A nanobody against a bacterial pterin diphosphokinase

An aspartate on a beta strand of the target stands out in this site, a negative charge among hydrophobic side chains and arginine-rich loops. The target is 2-amino-4-hydroxy-6-hydroxymethyldihydropteridine diphosphokinase from an Armatimonadota bacterium, and the binder is a 116-residue nanobody. Every structure and outcome here is computed, and none is measured.

Target sequence: MRVERPEEKTRKRCGYLSLGSNQGERRENLRKAVTALGKSGRIVVKRISRVYETAPIGEIAQADFLNLVVEIETQLSARELLAKTRQIEKEAGRVEGPRWGSRVIDIDILLLGAEQVKDEDLTIPHPRMLERAFVMVPLAELEPGLILENERAEMIAARLAKEQRIGAGIPL

Starting nanobody: QVQLVESGGGLVQPGGRLRLSCAASGFVYPNINHQWYRQSPGTERELVAAIDTRGGSTDYGDSVKGRFTISRDNAKTTVYLEMNSLKPEDTATYYCSAEEWRAYYWGRGTQVTVSS

This is the structural model for those sequences.
């Protein structure tokens, strides 16, 4: 007898996650989060971008973020992946409640295969990704030829890097 | 473009109550953290309350714990500050803030005056 499975769970898909940290030992926080992703048994970490330091966008002075993008391969559904990233965020650090946006670790789903998701708490592709150098620069490092809204990722990243302060990439 | 608009401030007697609202537009919910800050003339801006939509956690400044409550209605994209047992030292301009995916924004503020 064959057990029928949800269609989302029968195929491995390539995905991209954005990781950020602006609290504590930021680089080590990123390293721990990447390790936790790989230890899940459900997610294969394929590639990791360099780490980019950025000023927060907007008017409030906050600590600078360290950011990277991870390429993953997974059979998890979009909802299961979200649940896993939230679990990692919770376990990686204190959830004392950032009083004003400080994060031990912040993990966001950018892309998951060809998924188009628009739920109250989950949108894929990520709705802000094309507007943020801290995402597009590391993503374009991994996939310079990726087409997003009819434009190559490397072109989008180059444009955003002229407008938004972003440091040189350093190895994780 | 994003915008935060505070309302509900005013003049109130000590011991009174007020409810501030912050209408947010142009943001993609629910992954928005919100805070209330306040500032009196000649002082630095002080955190009053924070709410994290991801975990539903809240935090408060020591001087307002037990008297103020932050809440949010994601369907209305609105953040509230319920202020009870108001004291003259709560007199300040109150600012709503938002954090959207590592970007931070302020509203223009609303004045609260507590005077006998």
């Amino acid at each position: 007898m064959r057990v029928e499975r949800p269609e989302e769970k029968t195929r491995k898909r390539c995905g991209y996650l954005s990781l950020g940290s602006n609290q504590g030992e930021r680089r080590e926080n990123l390293r721990k989060a990447v390790t936790a992703l790989g230890k899940s048994g459900r997610i294969v970490v394929k590639r990791i971008s360099r780490v980019y330091e950025t000023a927060p966008i907007g008017e409030i002075a906050q600590a600078d973020f360290l950011n990277l993008v991870v390429e993953i391969e997974t059979q998890l559904s979009a909802r299961e992946l979200l649940a896993k990233t939230r679990q990692i965020e919770k376990e990686a650090g204190r959830v004392e409640g950032p009083r004003w946006g400080s994060r031990v670790i912040d993990i966001d789903i950018l892309l998951l295969g060809a998924e188009q998701v628009k739920d109250e708490d989950l949108t894929i592709p990520h709705p802000r990704m094309l507007e943020r150098a801290f995402v597009m620069v590391p993503l374009a490092e991994l996939e310079p030829g990726l087409i997003l809204e009819n434009e190559r990722a490397e072109m989008i990243a180059a444009r955003l890097a002229k407008e938004q302060r972003i440091g040189a990439g350093i190895p994780l | 473009q994003v915008q935060l608009v505070e309302s509900g401030g005013g003049l109130v007697q000590p011991g009174g109550r007020l409810r501030l609202s912050c209408a947010a537009s142009g943001f993609v919910y629910p992954n928005i953290n919100h805070q209330w800050y306040r500032q009196s003339p000649g002082t630095e801006r002080e955190l009053v309350a924070a709410i994290d939509t991801r975990g539903g956690s809240t935090d408060y400044g020591d001087s307002v714990k037990g008297r103020f409550t932050i809440s949010r209605d994601n369907a209305k994209t609105t953040v509230y500050l319920e202020m009870n047992s108001l004291k003259p030292e709560d007199t300040a301009t109150y600012y709503c803030s938002a954090e959207e995916w590592r970007a931070y924004y302020w509203g223009r503020g609303t004045q609260v005056t507590v005077s006998s």

Numbering runs sequentially along each chain and follows no antibody scheme. The aspartate is target Asp108. From the binder's CDR3 loop, Trp101 hydrogen-bonds to it and Arg102 forms a salt bridge with it. Binder Glu100 pairs with target Arg128, and binder Arg54, in CDR2, with target Glu89 and Asp106.

The first mutant, R54K/S57K/S97D, has lower predicted affinity than the start. It replaces the salt-bridging Arg54, along with a CDR2 serine that has no steady partner and a CDR3 serine that grazes target Ile60. The mutant cannot be placed reliably, so the cause is unclear, and the start remains the working design.

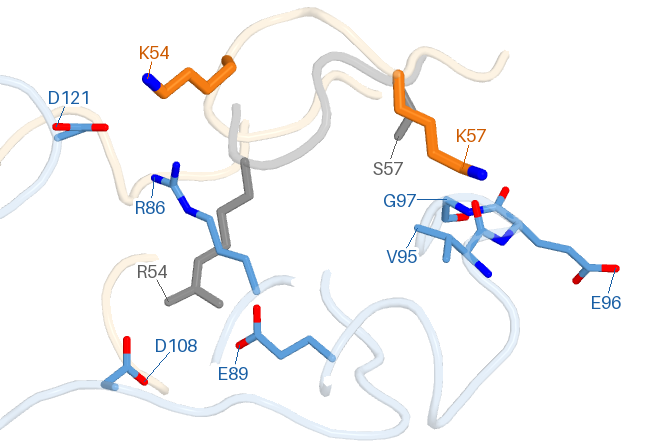
R54K/S57K laid onto the earlier pose near target Arg86, Glu89 and Asp108, with old side chains gray, new ones orange and target residues blue. Only one of the repeated predictions is pictured each time, with dashes for its possible hydrogen bonds; the description keeps to bonds found in a majority of the models.

Y29A, in CDR1, makes the modelled interaction stronger. The tyrosine has no stable contact, whereas the alanine brushes target His126, Pro127 and Arg128. Binder Glu100 and Trp101 gain backbone hydrogen bonds to target Arg132, although binder Gly26 and Arg102 lose polar contacts. Removing the ring may let the loops settle differently. Y29A enters the working design.

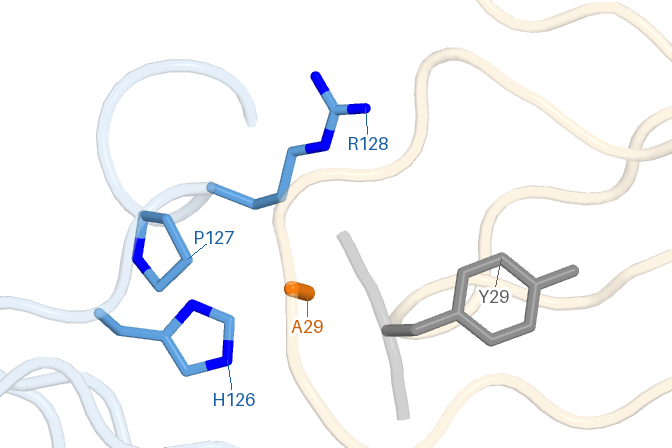
Y29A near target His126, Pro127 and Arg128, with the old binder laid onto the new pose.

With D52P, in CDR2, predicted affinity is about the same. Proline gives up the aspartate's salt bridges to target Arg94 and Arg103, while binder Ala50 comes to rest against target Trp100. Perhaps the bridges contribute little, or the new packing offsets their loss. Asp52 stays.

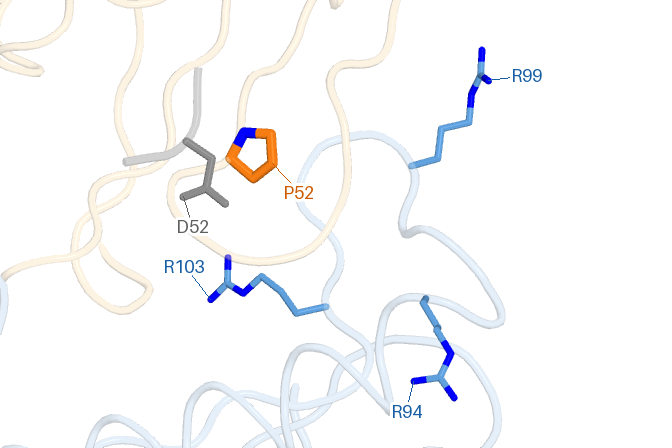
D52P with target Arg94, Arg99 and Arg103.

S57E leaves the modelled interaction essentially unchanged. Neither serine nor glutamate holds a steady contact, so the added charge apparently finds no partner. The change is dropped.

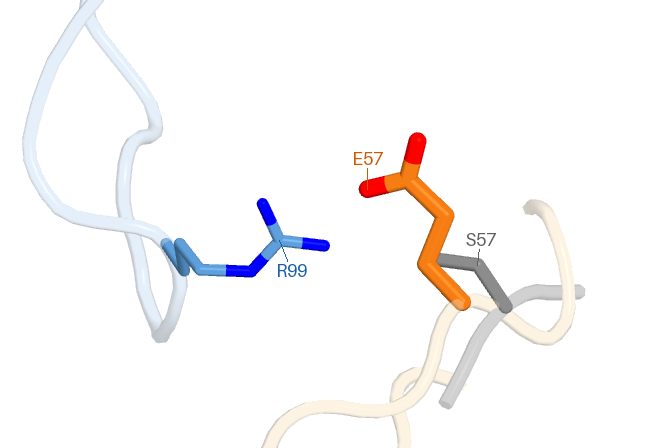
S57E with target Arg99.

P30G/E99S/Y105F makes the modelled interaction far weaker. In the working design, Pro30 of CDR1 lies against target Asp121 and Pro127, while Glu99 and Tyr105 of CDR3 make little or no contact. Glycine could loosen CDR1, but the mutant has no dependable pose and the changes cannot be separated. None is kept.

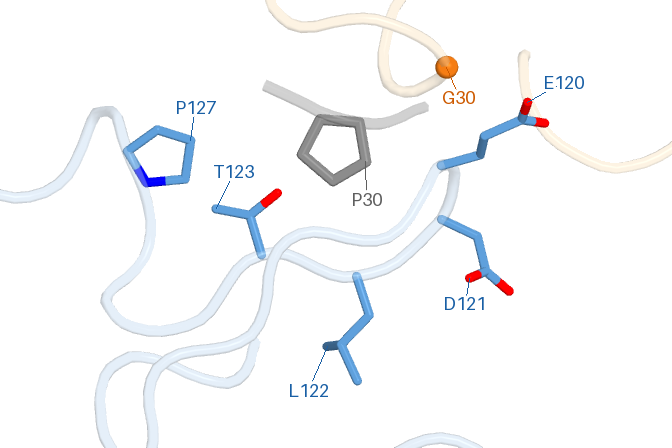
P30G laid onto the earlier pose near target Asp121, Leu122 and Pro127.

Predicted affinity is higher with W101F. Phenylalanine loses the tryptophan's hydrogen bond to target Asp108 and its contact with target Leu110 and Met129, yet still sits among target Asp108, His126, Arg128, Arg132, Phe134 and Val135. Binder Arg102 gains a hydrogen bond to the backbone of target Ser18. The smaller ring probably fits this pocket more comfortably, and it is carried forward.

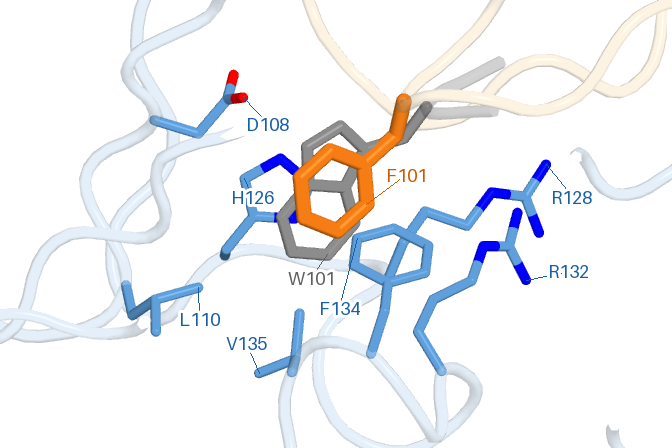
W101F with target Asp108, Leu110, His126, Phe134 and Val135.

V28K/G55D/A103V strengthens the modelled interaction. In CDR1, Lys28 keeps the valine's packing against target Pro127 and Arg128, despite the arginine's like charge, and adds a salt bridge to target Glu131. In CDR2, Asp55 pairs with target Arg94 where glycine has no steady partner, and binder Ser57 hydrogen-bonds to the same arginine. In CDR3, Val103 keeps the contact with target Ile57 and also reaches target Arg132. Any of these changes could help, and all three join the working design.

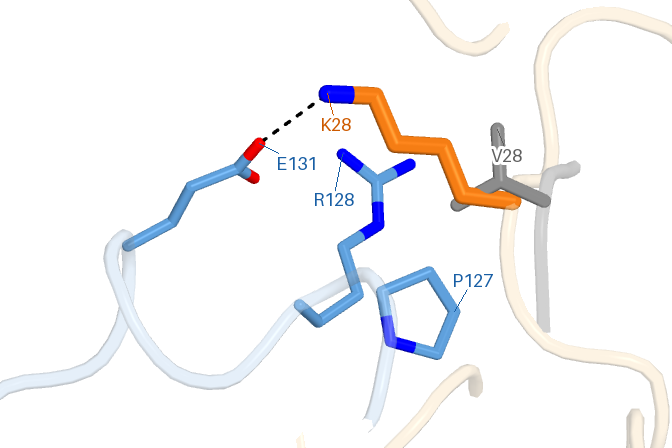
V28K with target Pro127, Arg128 and Glu131.

With R102K, predicted affinity is far lower. Arginine hydrogen-bonds to target Ser18, Asn67 and the Leu19 backbone, and forms a salt bridge with target Asp108. Lysine still lies against target Phe65 and Phe134 but loses that network. Positive charge alone seems insufficient: the flat guanidinium group can donate hydrogen bonds across a wider span than an amine. Arg102 stays.

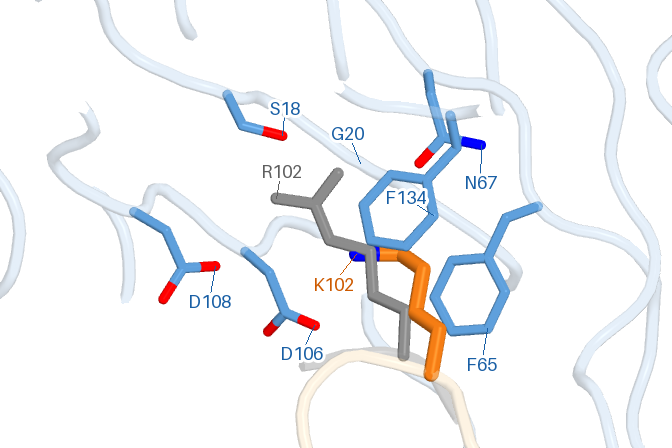
R102K with target Ser18, Phe65, Asn67, Asp108 and Phe134.

D52R/E100W/F101L also lowers predicted affinity sharply. It removes the acids that pair with target Arg103 and Arg128, reversing one charge, and trades the pocket's aromatic ring for leucine. Each change could hurt, but no reliable pose emerges to explain the result. The mutant is set aside.

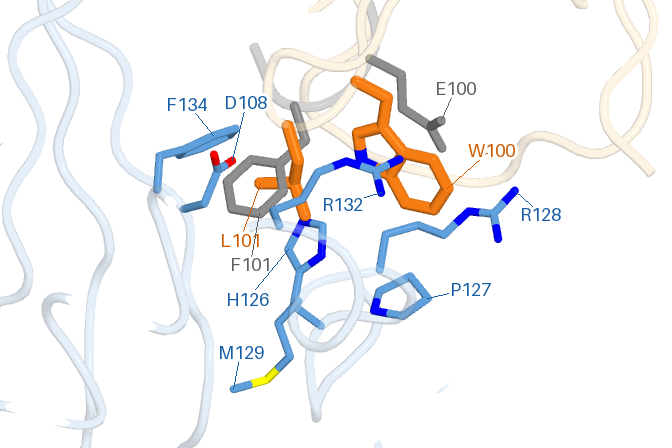
E100W/F101L with target Asp108, His126, Arg128, Arg132 and Phe134.

The modelled interaction gets much weaker with E100Y. Tyrosine still leans on target Arg128 but cannot replace the glutamate's salt bridge, and binder Lys28 loses its packing against target Pro127 and Arg128. The glutamate, which is retained, may both hold the arginine and make a nearby lysine tolerable.

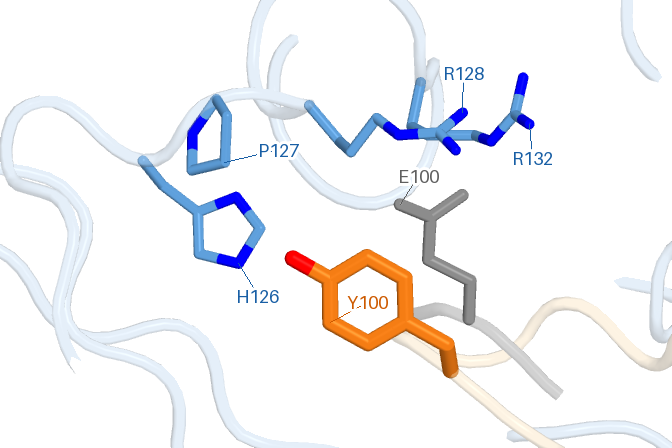
E100Y with target His126, Pro127, Arg128 and Arg132.

F101T gives lower predicted affinity. Threonine touches target His126 and hydrogen-bonds to it, but gives up the rest of the ring's packing. New polar contacts from binder positions 100 and 101 to target Arg132 apparently fail to compensate, and binder Asp55 and Ser57 let go of target Arg94. Phenylalanine remains.

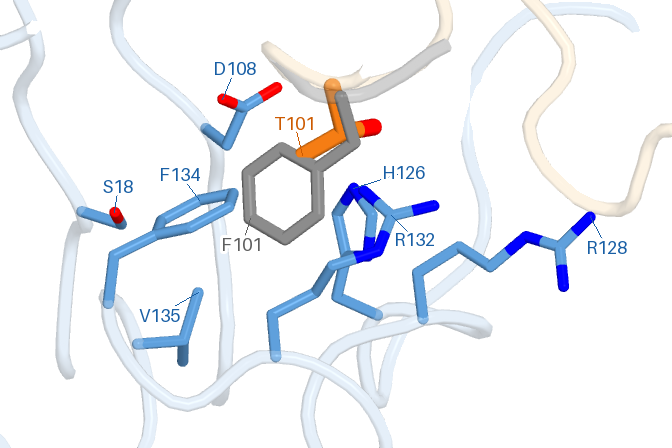
F101T with target Asp108, His126, Arg132, Phe134 and Val135.

With A29H/N31W/Y104Q, the modelled interaction is weaker. In CDR1, His29 hydrogen-bonds to target Asp108 and His126 where alanine only skims the surface, and Trp31 swaps the asparagine's hydrogen bond to target Arg86 for packing. In CDR3, Gln104 merely grazes target Gln62, on which the tyrosine rests. Binder Arg54 loses a salt bridge to target Asp108, and the CDR2 contacts with target Arg94 disappear. The losses seem to outweigh the gains, though no single change can be blamed, and all are dropped.

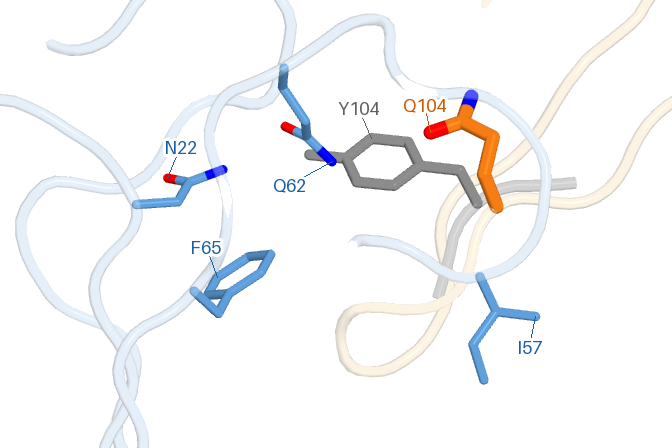
Y104Q with target Asn22, Ile57, Gln62 and Phe65.

Predicted affinity is much lower for D52E/E100R/F101E. Position 52 stays acidic, but Arg100 would face target Arg128, and Glu101 would bury a negative charge beside target Asp108. Repulsion is a plausible cause, although the pose is too uncertain to confirm it. The working design is unchanged.

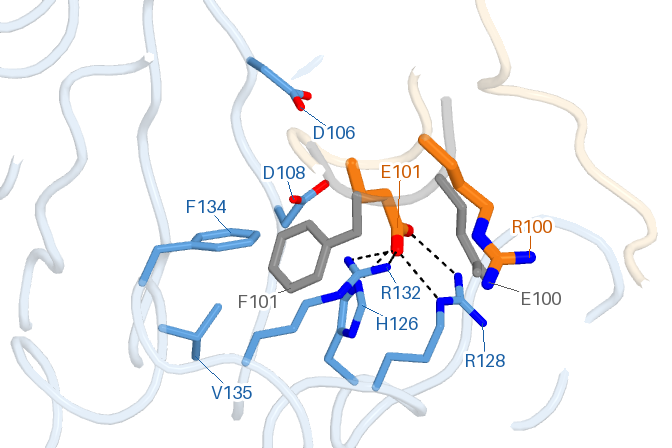
E100R/F101E with target Asp106, Asp108, Arg128 and Phe134.

F101G makes the modelled interaction far weaker. Glycine loses all of the ring's packing and offers only a backbone hydrogen bond to target Arg132, while CDR2 again releases target Arg94. The drop exceeds that for threonine, which suggests that an emptier pocket costs more. Phe101 is kept.

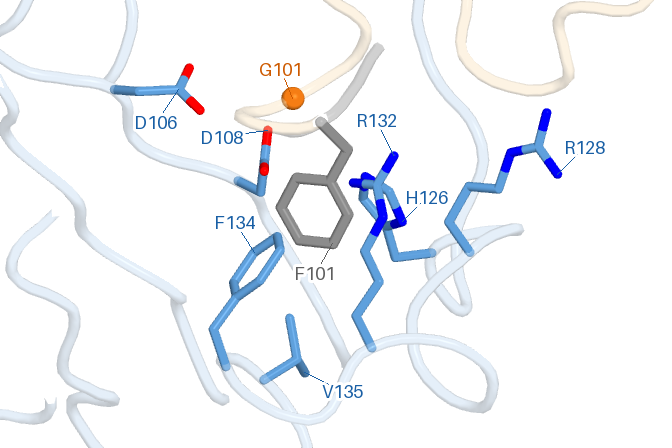
F101G with target Asp108, His126, Arg132, Phe134 and Val135.

For N31W/N33H/R102E, predicted affinity is far lower. Trp31 loses the hydrogen bond to target Arg86, and position 33, also in CDR1, only brushes target Arg103 with either side chain. Glu102 still hydrogen-bonds to target Asn67, but loses the bonds to target Ser18 and Leu19 and sits near the like charges of target Asp106 and Asp108. That mismatch is a likely contributor, though this mutant does not isolate it. The changes are discarded.

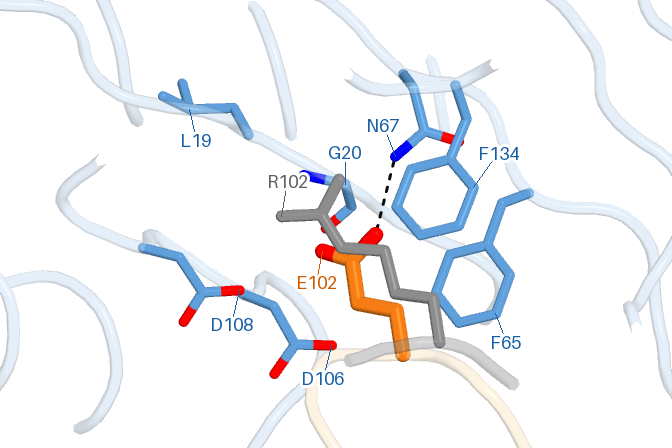
R102E with target Phe65, Asn67, Asp106, Asp108 and Phe134.

The best design overall carries V28K/Y29A/G55D/W101F/A103V. Its predicted affinity is far higher than that of the start, and its interface is modelled with moderate confidence.

Final nanobody: QVQLVESGGGLVQPGGRLRLSCAASGFKAPNINHQWYRQSPGTERELVAAIDTRDGSTDYGDSVKGRFTISRDNAKTTVYLEMNSLKPEDTATYYCSAEEFRVYYWGRGTQVTVSS

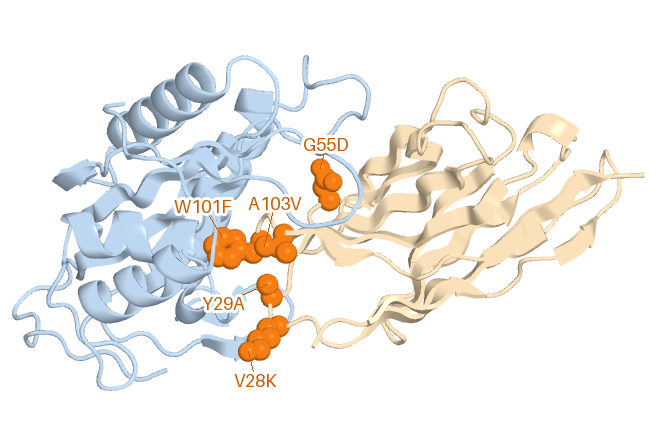
The final complex, with the target pale blue, the binder pale orange and the side chains that differ from the start as orange spheres.

The predictions favor a binder built around three adjacent CDR3 positions: glutamate at 100 to pair with target Arg128, a compact aromatic ring at 101 to fill the pocket by target His126, Phe134 and Val135, and arginine at 102 to reach target Asp108, Ser18 and Asn67. Around this core they favor a small side chain at 29 and, as a group, lysine at 28, aspartate at 55 and valine at 103. Positions 52 and 57 each tolerate the one change tried alone. The predictions argue against emptying the pocket at 101, removing the acid at 100, or replacing the arginine at 102, even with lysine.